# Fitting a nanobody to a bacterial toxin

The target was a toxin from Alphaproteobacteria, or possibly one domain of it, and the binder was a nanobody of 119 residues.

Target sequence: MGQFRLTLQAEGDLDRIGAYTLEKWGMDQAIRYLTELDQTFAALAQTTALGKDRTDLRPGLISCSCNRHMIFFRRSGQGDVEILRILHERMDFDRHL

Starting nanobody: QVQLQESGGGLVQAGGSLRLSCAASGYIERILLAAWYRQAPGKEREFVAAIMRSGRTVYADSVKGRFTISRDNAKNTVYLQMNSLKPEDTAVYYCAALVTVGGKPYEYWGQGTQVTVSS

In silico complex, binder last:
């Protein structure tokens, strides 16, 4: 069973999403959204069946959607997951990676 | 297993200050966010302030400029500094946190601490 971690950039993305959701839709929605993201990170670390190859954007890059966001990550040879960015689905991914 | 305990409440005159603490105990992997709520008698519980994992904060309009949320990661403790207190701030203050335990996030709440602001 692999583990996951977030880069500093991904931590900032997560904080921005959490704060924005809280401000716009309230605490219940922020908790729900952060819970779904965290559960997705854990699932990515538990299996290699999830994720879409995004070598078209960057070498070794993988993506997985969660609600209105796209999670960009990579896997190590030992199965660990590093979450690189969490970007809104409508963003130009190439510009923001 | 995870428990949140508030402290620092009490009676204070209008214009005064109090500092609330919320100490988290138990096995904690990650705190995804922490927040303060309050509930006055006969009213619904309302959001006061939140702090995200990397330190970004959000405040209710009614407390902006007067209250400051902060955290001490070494102590697993969240603070609410309350300045320029008004009688309207009288309420039971609750700490809440979204905490990862065993790889899964759970919502925890404290039992509350009373803040009474006299005119």
């Amino acid at each position: 069973m692999g583990q996951f971690r977030l880069t500093l950039q991904a931590e900032g993305d997560l904080d921005r999403i959490g704060a924005y959701t809280l401000e716009k839709w309230g605490m219940d929605q922020a908790i729900r959204y952060l819970t779904e993201l965290d559960q997705t990170f854990a699932a990515l670390a538990q299996t290699t069946a999830l994720g879409k190859d995004r070598t078209d954007l960057r070498p070794g890059l993988i993506s997985c959607s969660c609600n209105r966001h796209m999670i960009f990550f990579r896997r190590s040879g030992q199965g660990d997951v590093e979450i690189l960015r969490i970007l809104h689905e409508r963003m130009d991914f190439d510009r923001h990676l | 297993q995870v428990q949140l305990q508030e402290s620092g409440g009490g009676l204070v005159q209008a214009g005064g200050s109090l500092r609330l603490s919320c100490a988290a105990s138990g096995y904690i992997e990650r705190i995804l966010l922490a927040a303060w709520y309050r509930q006055a008698p006969g009213k619904e519980r309302e959001f006061v302030a939140a702090i995200m994992r990397s330190g970004r904060t959000v405040y209710a309009d009614s407390v902006k400029g007067r209250f400051t949320i902060s955290r001490d990661n070494a102590k697993n403790t969240v603070y609410l500094q309350m300045n320029s207190l008004k009688p309207e701030d009288t309420a039971v203050y609750y700490c809440a946190a979204l905490v990862t335990v065993g790889g899964k996030p759970y919502e925890y709440w404290g039992q509350g601490t009373q803040v009474t602001v006299s005119s």

The site was mostly helical. It combined the toxin's hydrophobic L22, M27, I31 and L34, its small G18 and A19, and its acidic E11, D15, E23 and D38, with F4 and L6 contributed by strand structure. Numbering runs sequentially along each chain rather than following an antibody scheme.

Nothing here was measured: every structure and outcome is a computed prediction. A script chose the substitutions, and each mutant was built from, and compared with, the best design so far, called the current lead.

## 1. V to L at position 58

The nanobody's V58, in the CDR2 loop, rested against toxin A19, L22 and E23. Modelling placed the leucine mutant far below the current lead.

No reliable bound arrangement emerged, so there were no new contacts to inspect. Leucine is longer than valine and branches farther from the backbone, which may have made it a poor fit against this helix.

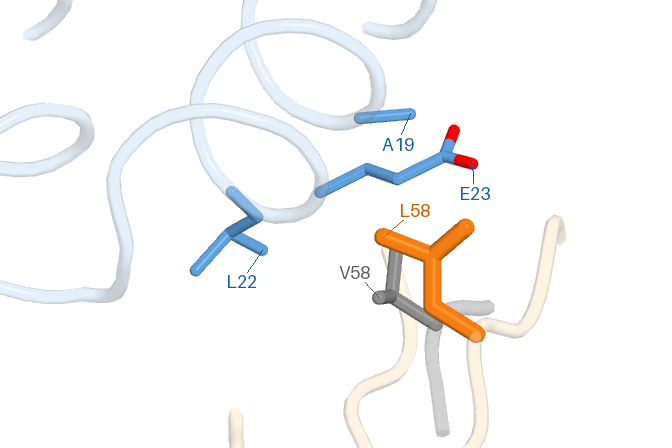
V to L at position 58, with the old side chain in gray, the new one in orange and toxin A19, L22 and E23 in blue. Only one of the repeated predictions is pictured each time, with dashes for its possible hydrogen bonds; the text follows the consensus of the predictions, so the two can differ.

## 2. R to Y at position 30

In CDR1, R30 lay against toxin F4 and formed a salt bridge with D38. Tyrosine here produced much looser predicted binding than the current lead's.

The mutant could not be placed on the toxin with confidence. A neutral ring cannot replace arginine's charge pairing with D38, a plausible reason for the drop.

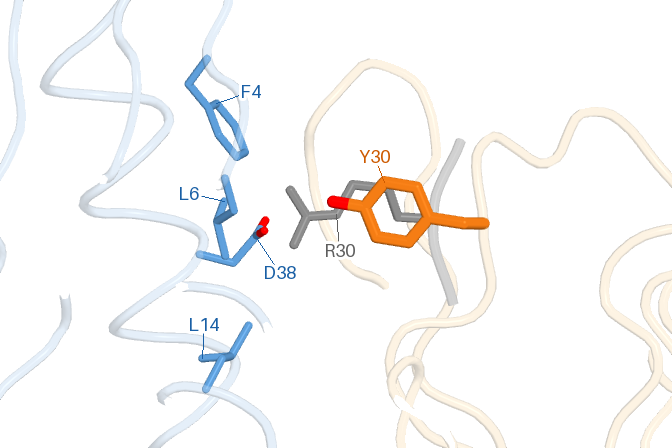
R to Y at position 30, overlaid on the earlier design's pose, with toxin F4, L6, L14 and D38.

## 3. A to K at position 50

A50, in CDR2, only grazed toxin L22 and M27. Think of lysine here as a large downgrade to predicted binding.

The prediction settled on no convincing complex. Alanine's light contact need not have meant spare room, and a long, charged side chain was probably hard to accommodate beside these hydrophobic residues.

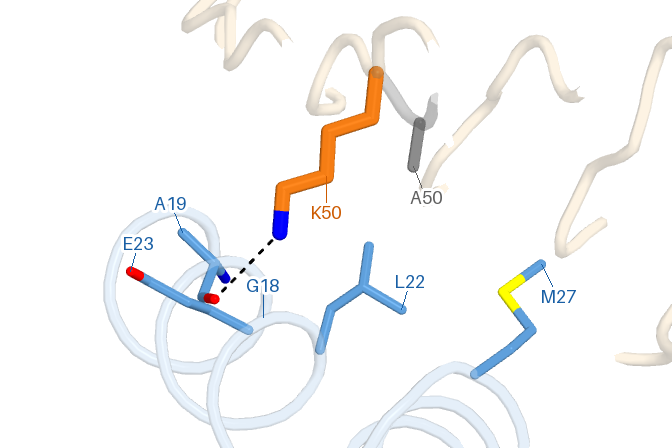
A to K at position 50, with toxin G18, A19, L22, E23 and M27.

## 4. S to G at position 54 and V to E at position 58

In CDR2, S54 made backbone and side-chain hydrogen bonds to toxin D15, while V58 touched A19, L22 and E23. Together, the substitutions rendered the nanobody a stronger predicted binder, and it became the current lead.

G54 kept the backbone hydrogen bond. E58 still met A19 and L22 but put its negative charge near E23, and the nanobody's P105 gained contact with toxin D38. Glycine may have eased the loop's turn enough to offset that repulsion, although neither substitution was tested alone.

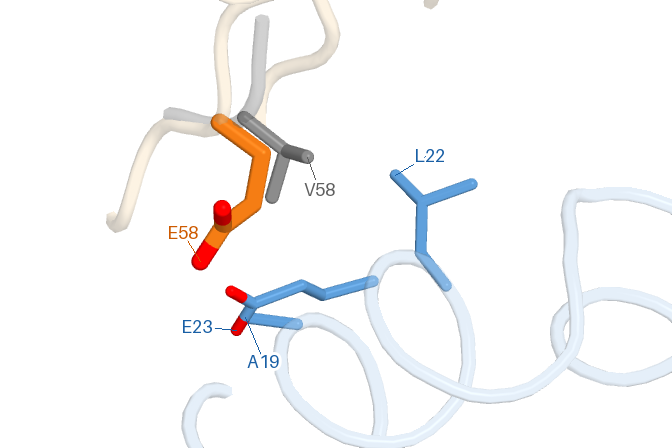
V to E at position 58, with toxin A19, L22 and E23.

## 5. L to D at position 98

L98, in CDR3, made a hydrophobic contact with toxin I31. With aspartate in its place, binding was predicted to be badly compromised.

D98 still touched I31 and added a hydrogen bond to toxin T35. Elsewhere, the nanobody's A35 reached toxin M27, while P105 lost D38. The hydrogen bond probably could not repay the cost of stripping water from a charged group next to a greasy surface.

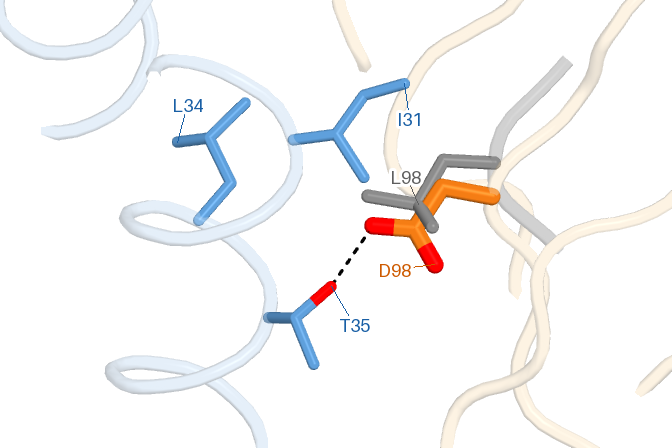
L to D at position 98, with toxin I31, L34 and T35.

## 6. M to E at position 52 and P to S at position 105

M52, in CDR2, lay across toxin D15, G18, A19 and L22, and P105, in CDR3, covered T35, D38 and Q39. For this mutant, expected binding was far weaker than the current lead's.

There was no trustworthy pose. Glutamate may have been repelled by D15, and serine would have given up proline's rigidity and nonpolar ring. Either or both could have been responsible.

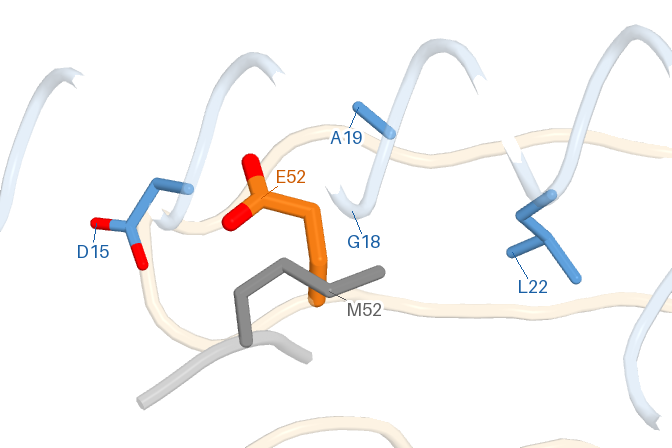
M to E at position 52, with toxin D15, G18, A19 and L22.

## 7. E to D at position 107

E107, in CDR3, leaned on toxin I31. The calculation placed the aspartate mutant above the current lead, and the substitution was carried forward.

D107 kept both the charge and the I31 contact with a shorter side chain. The nanobody's A35 gained contact with toxin M27, while its R30, F47 and E58 lost contact with F4, M27 and L22, respectively. These shifts did not readily explain the gain.

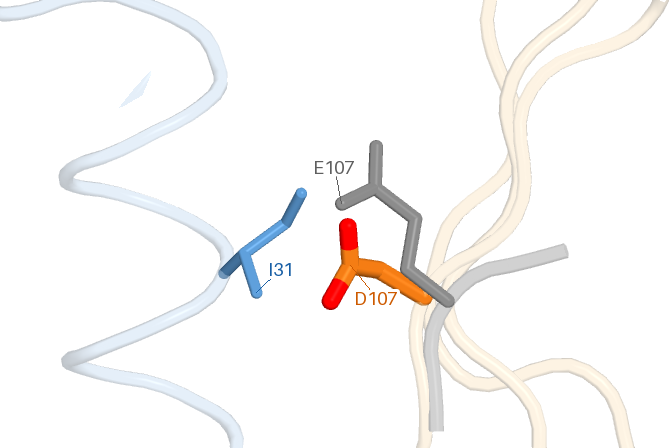
E to D at position 107, with toxin I31.

## 8. L to I at position 33 and R to K at position 53

L33, in CDR1, sat against toxin M27 and L34, and R53, in CDR2, formed a salt bridge with E11. The pair of substitutions produced much looser modelled binding than the current lead's.

I33 kept its neighbours and added toxin A30, and the nanobody's M52 and E58 both reached L22. K53, however, only brushed E11 and D15. Losing the salt bridge with the shorter lysine was a likely cost, though isoleucine may have shared the blame.

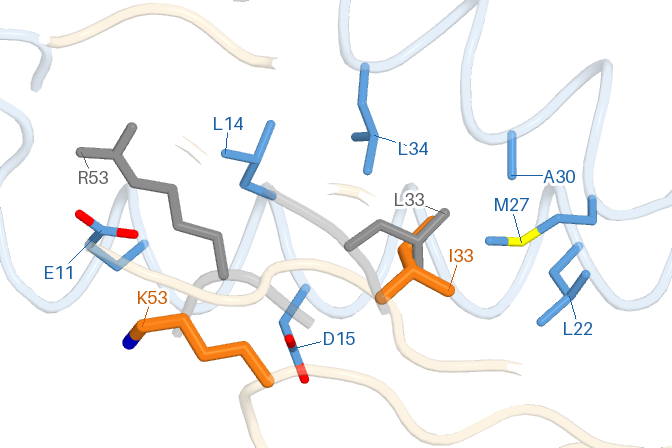
L to I at position 33 and R to K at position 53, with toxin E11, D15, M27, A30 and L34.

## 9. R to F at position 30 and T to N at position 100

R30 still held its salt bridge to toxin D38, a residue that T100 in CDR3 scarcely reached. This combination amounted to a steep downgrade in predicted binding.

No dependable complex was found. The result echoed the tyrosine mutant and fitted a need for positive charge opposite D38, although asparagine's part could not be separated out.

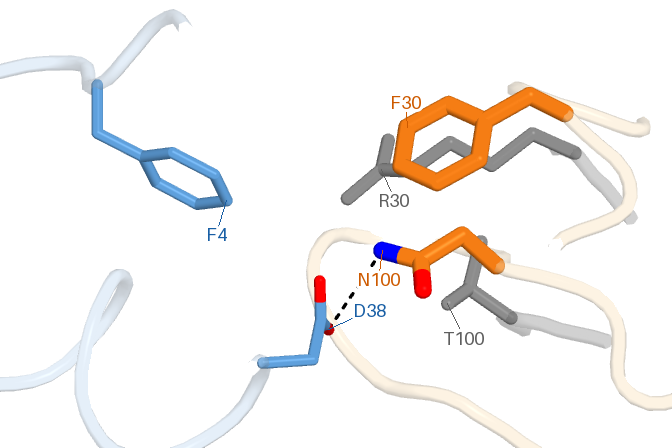
R to F at position 30 and T to N at position 100, with toxin F4 and D38.

## 10. E to Y at position 58

In the current lead, the nanobody's E58 rested on toxin A19. Tyrosine rendered the nanobody a far less potent binder in the prediction.

Y58 touched A19 without finding new partners, and nearby R56 in CDR2 lost its own contact with A19. The bulky ring may have disturbed how the loop sat, but the visible change was small for so large a drop.

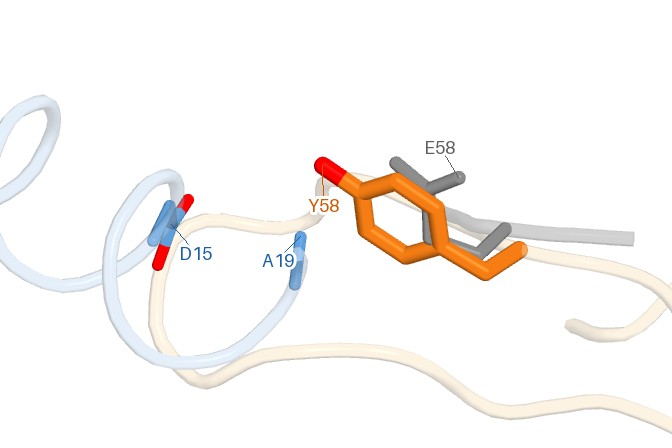
E to Y at position 58, with toxin D15 and A19.

## 11. M to F at position 52

The nanobody's M52 now covered toxin D15, G18 and A19. With phenylalanine there, binding was predicted to improve, and this mutant became the current lead.

F52 preserved those contacts and extended to toxin L22 and L34, while the neighbouring R53 settled against E11. Because G18 has no side chain, it probably left a hollow on the helix where a flat, nonpolar ring could lie and reach the hydrophobic residues beyond.

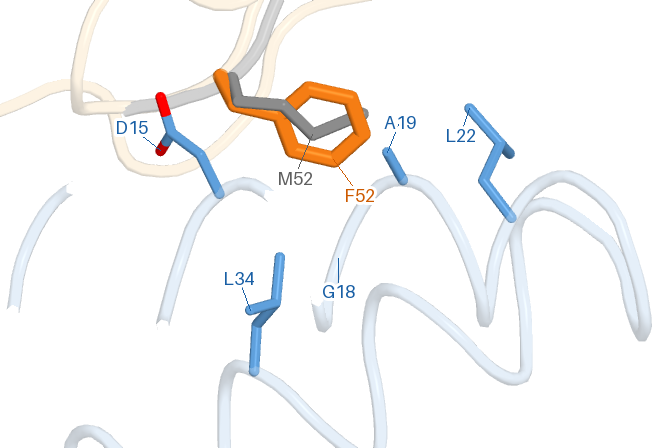
M to F at position 52, with toxin D15, G18, A19, L22 and L34.

## 12. F to Y at position 52 and L to V at position 98

The nanobody's F52 spanned toxin D15, G18, A19, L22 and L34, and its L98 touched I31 and L34. Binding for this mutant was expected to be much weaker than the current lead's.

Its position on the toxin was too uncertain to interpret. Tyrosine may have pushed a polar hydroxyl into a nonpolar spot, and valine may have been too short to fill leucine's place.

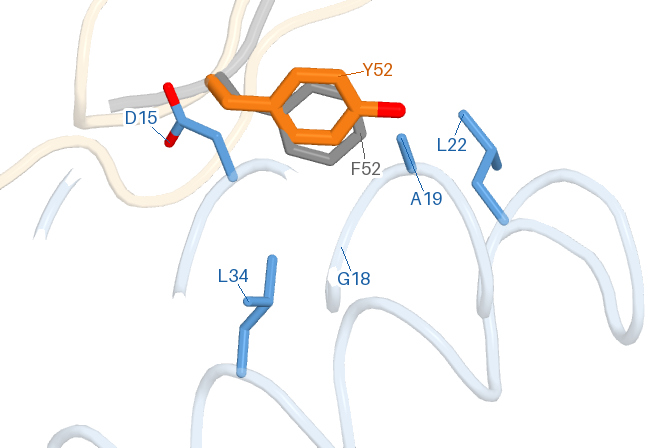
F to Y at position 52, with toxin D15, G18, A19, L22 and L34.

## 13. R to Q at position 56 and L to I at position 98

The nanobody's R56 lay along toxin D15 and A19, with a backbone hydrogen bond to D15, while L98 bridged I31 and L34. Modelling put this mutant well below the current lead.

Q56 retained those contacts, but I98 lost L34. The nanobody's L33, A35 and R53 also parted from toxin L34, M27 and L6, respectively, while its R30, F47 and E58 regained F4, M27 and L22. Poorer packing around L34 was one plausible cause, and removing a positive charge from an acidic site was another.

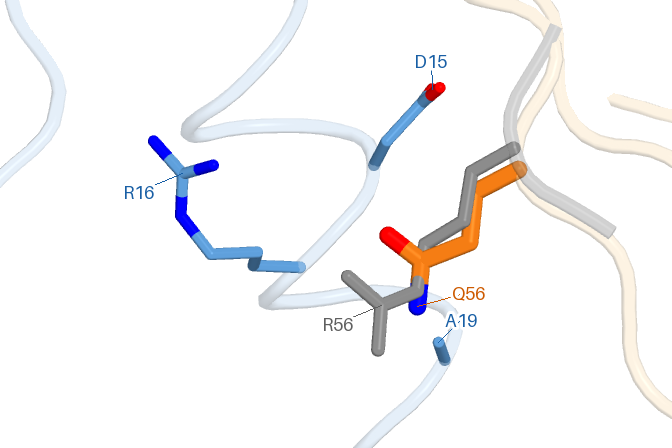
R to Q at position 56, with toxin D15, R16 and A19.

## 14. E to V at position 58 and A to L at position 96

The nanobody's E58 touched toxin A19, and A96, in CDR3, sat at the very edge of contact with M27. Think of this pair as an upgrade to predicted binding. Both substitutions were carried forward.

The restored V58 met A19, L22 and E23, and L96 pressed against M27. The nanobody's F47 regained M27 as A35 lost it, and R56 came against toxin R16 despite their like charges. Fuller hydrophobic cover and less negative charge near E23 may both have helped, but neither substitution could be credited alone.

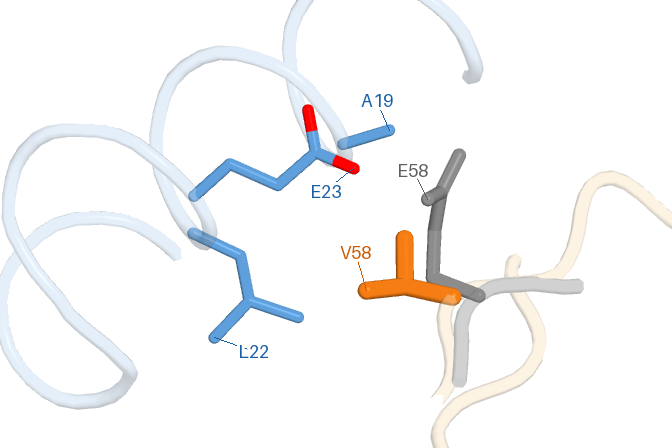
E to V at position 58, with toxin A19, L22 and E23.

## 15. F to Y at position 52 and V to L at position 58

In CDR2, F52 contacted toxin D15, G18, A19, L22 and L34, and V58 contacted A19, L22 and E23. These substitutions produced far looser computed binding than the current lead's.

Y52 made a hydrogen bond to the backbone of G18 but lost L22 and L34. L58 lost A19, and the nanobody's R56 no longer lay against toxin R16. The polar bond was probably a poor trade for hydrophobic packing, though leucine at position 58 had already fared badly alone.

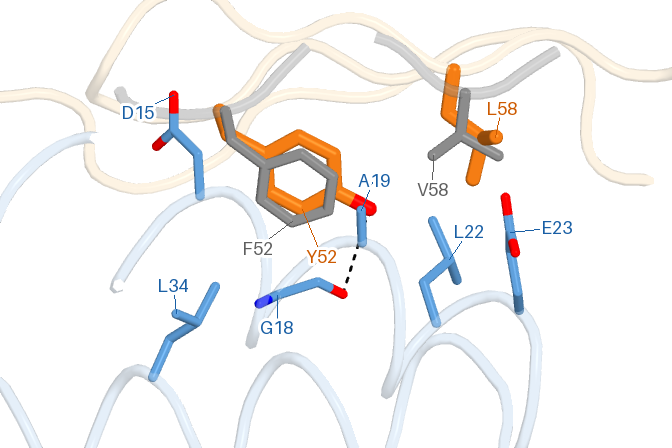
F to Y at position 52 and V to L at position 58, with toxin D15, G18, A19, L22, E23 and L34.

## 16. L to F at position 32

L32, in CDR1, rested against toxin D38. Phenylalanine rendered the nanobody a less potent predicted binder than the current lead, though the setback was milder than the earlier ones.

F32 still touched D38, but the adjacent L33 lost toxin L34. The larger ring may have nudged CDR1 away from that hydrophobic contact.

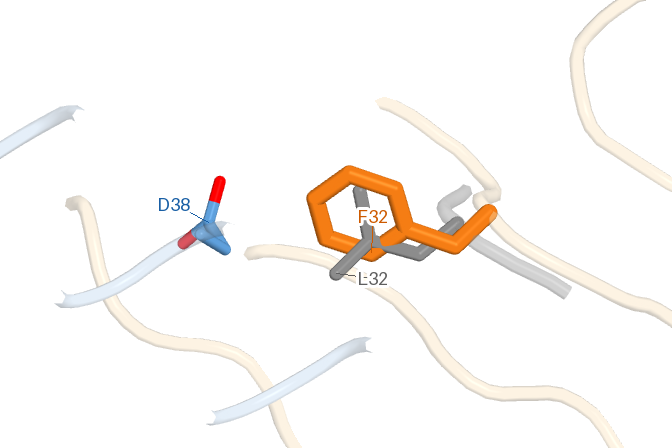
L to F at position 32, with toxin D38.

## The resulting design

The best design was mutant 14, predicted to bind far better than the starting nanobody and modelled with a confident interface. It carried M to F at position 52, S to G at position 54, A to L at position 96 and E to D at position 107. Position 58 had returned to its original valine.

Final nanobody: QVQLQESGGGLVQAGGSLRLSCAASGYIERILLAAWYRQAPGKEREFVAAIFRGGRTVYADSVKGRFTISRDNAKNTVYLQMNSLKPEDTAVYYCLALVTVGGKPYDYWGQGTQVTVSS

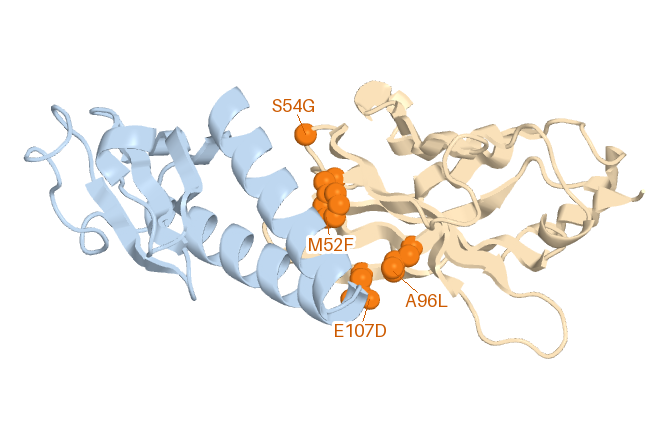
The whole final complex, with the toxin in pale blue, the nanobody in pale orange and the side chains that differ from the start as orange spheres.

## What this toxin wants from a binder

The predictions favored closely fitted hydrophobic side chains over toxin L22, M27, I31 and L34, supplied by the nanobody's L33, F52, L96 and L98 together with framework Y37 and F47. Phenylalanine at position 52, lying over toxin G18, helped on its own. Compact valine suited position 58, and no mutant that replaced leucine at position 98 matched its lead.

Around that patch, they favored arginines at nanobody positions 30 and 53, paired with toxin D38 and E11, and a CDR2 backbone able to hydrogen-bond to D15. Aspartate was preferred to glutamate at position 107 for unclear reasons, while G54 and L96 were supported only as parts of double substitutions.

The predictions argued against lysine at position 50, aspartate at 98, leucine or tyrosine at 58, and aromatic rings at 30 or 32. Tyrosine or glutamate at 52 and lysine at 53 also looked risky, although each was tried only alongside another substitution. Overall, they favored keeping the salt bridges and the snug nonpolar packing over adding a hydrogen bond within the hydrophobic patch.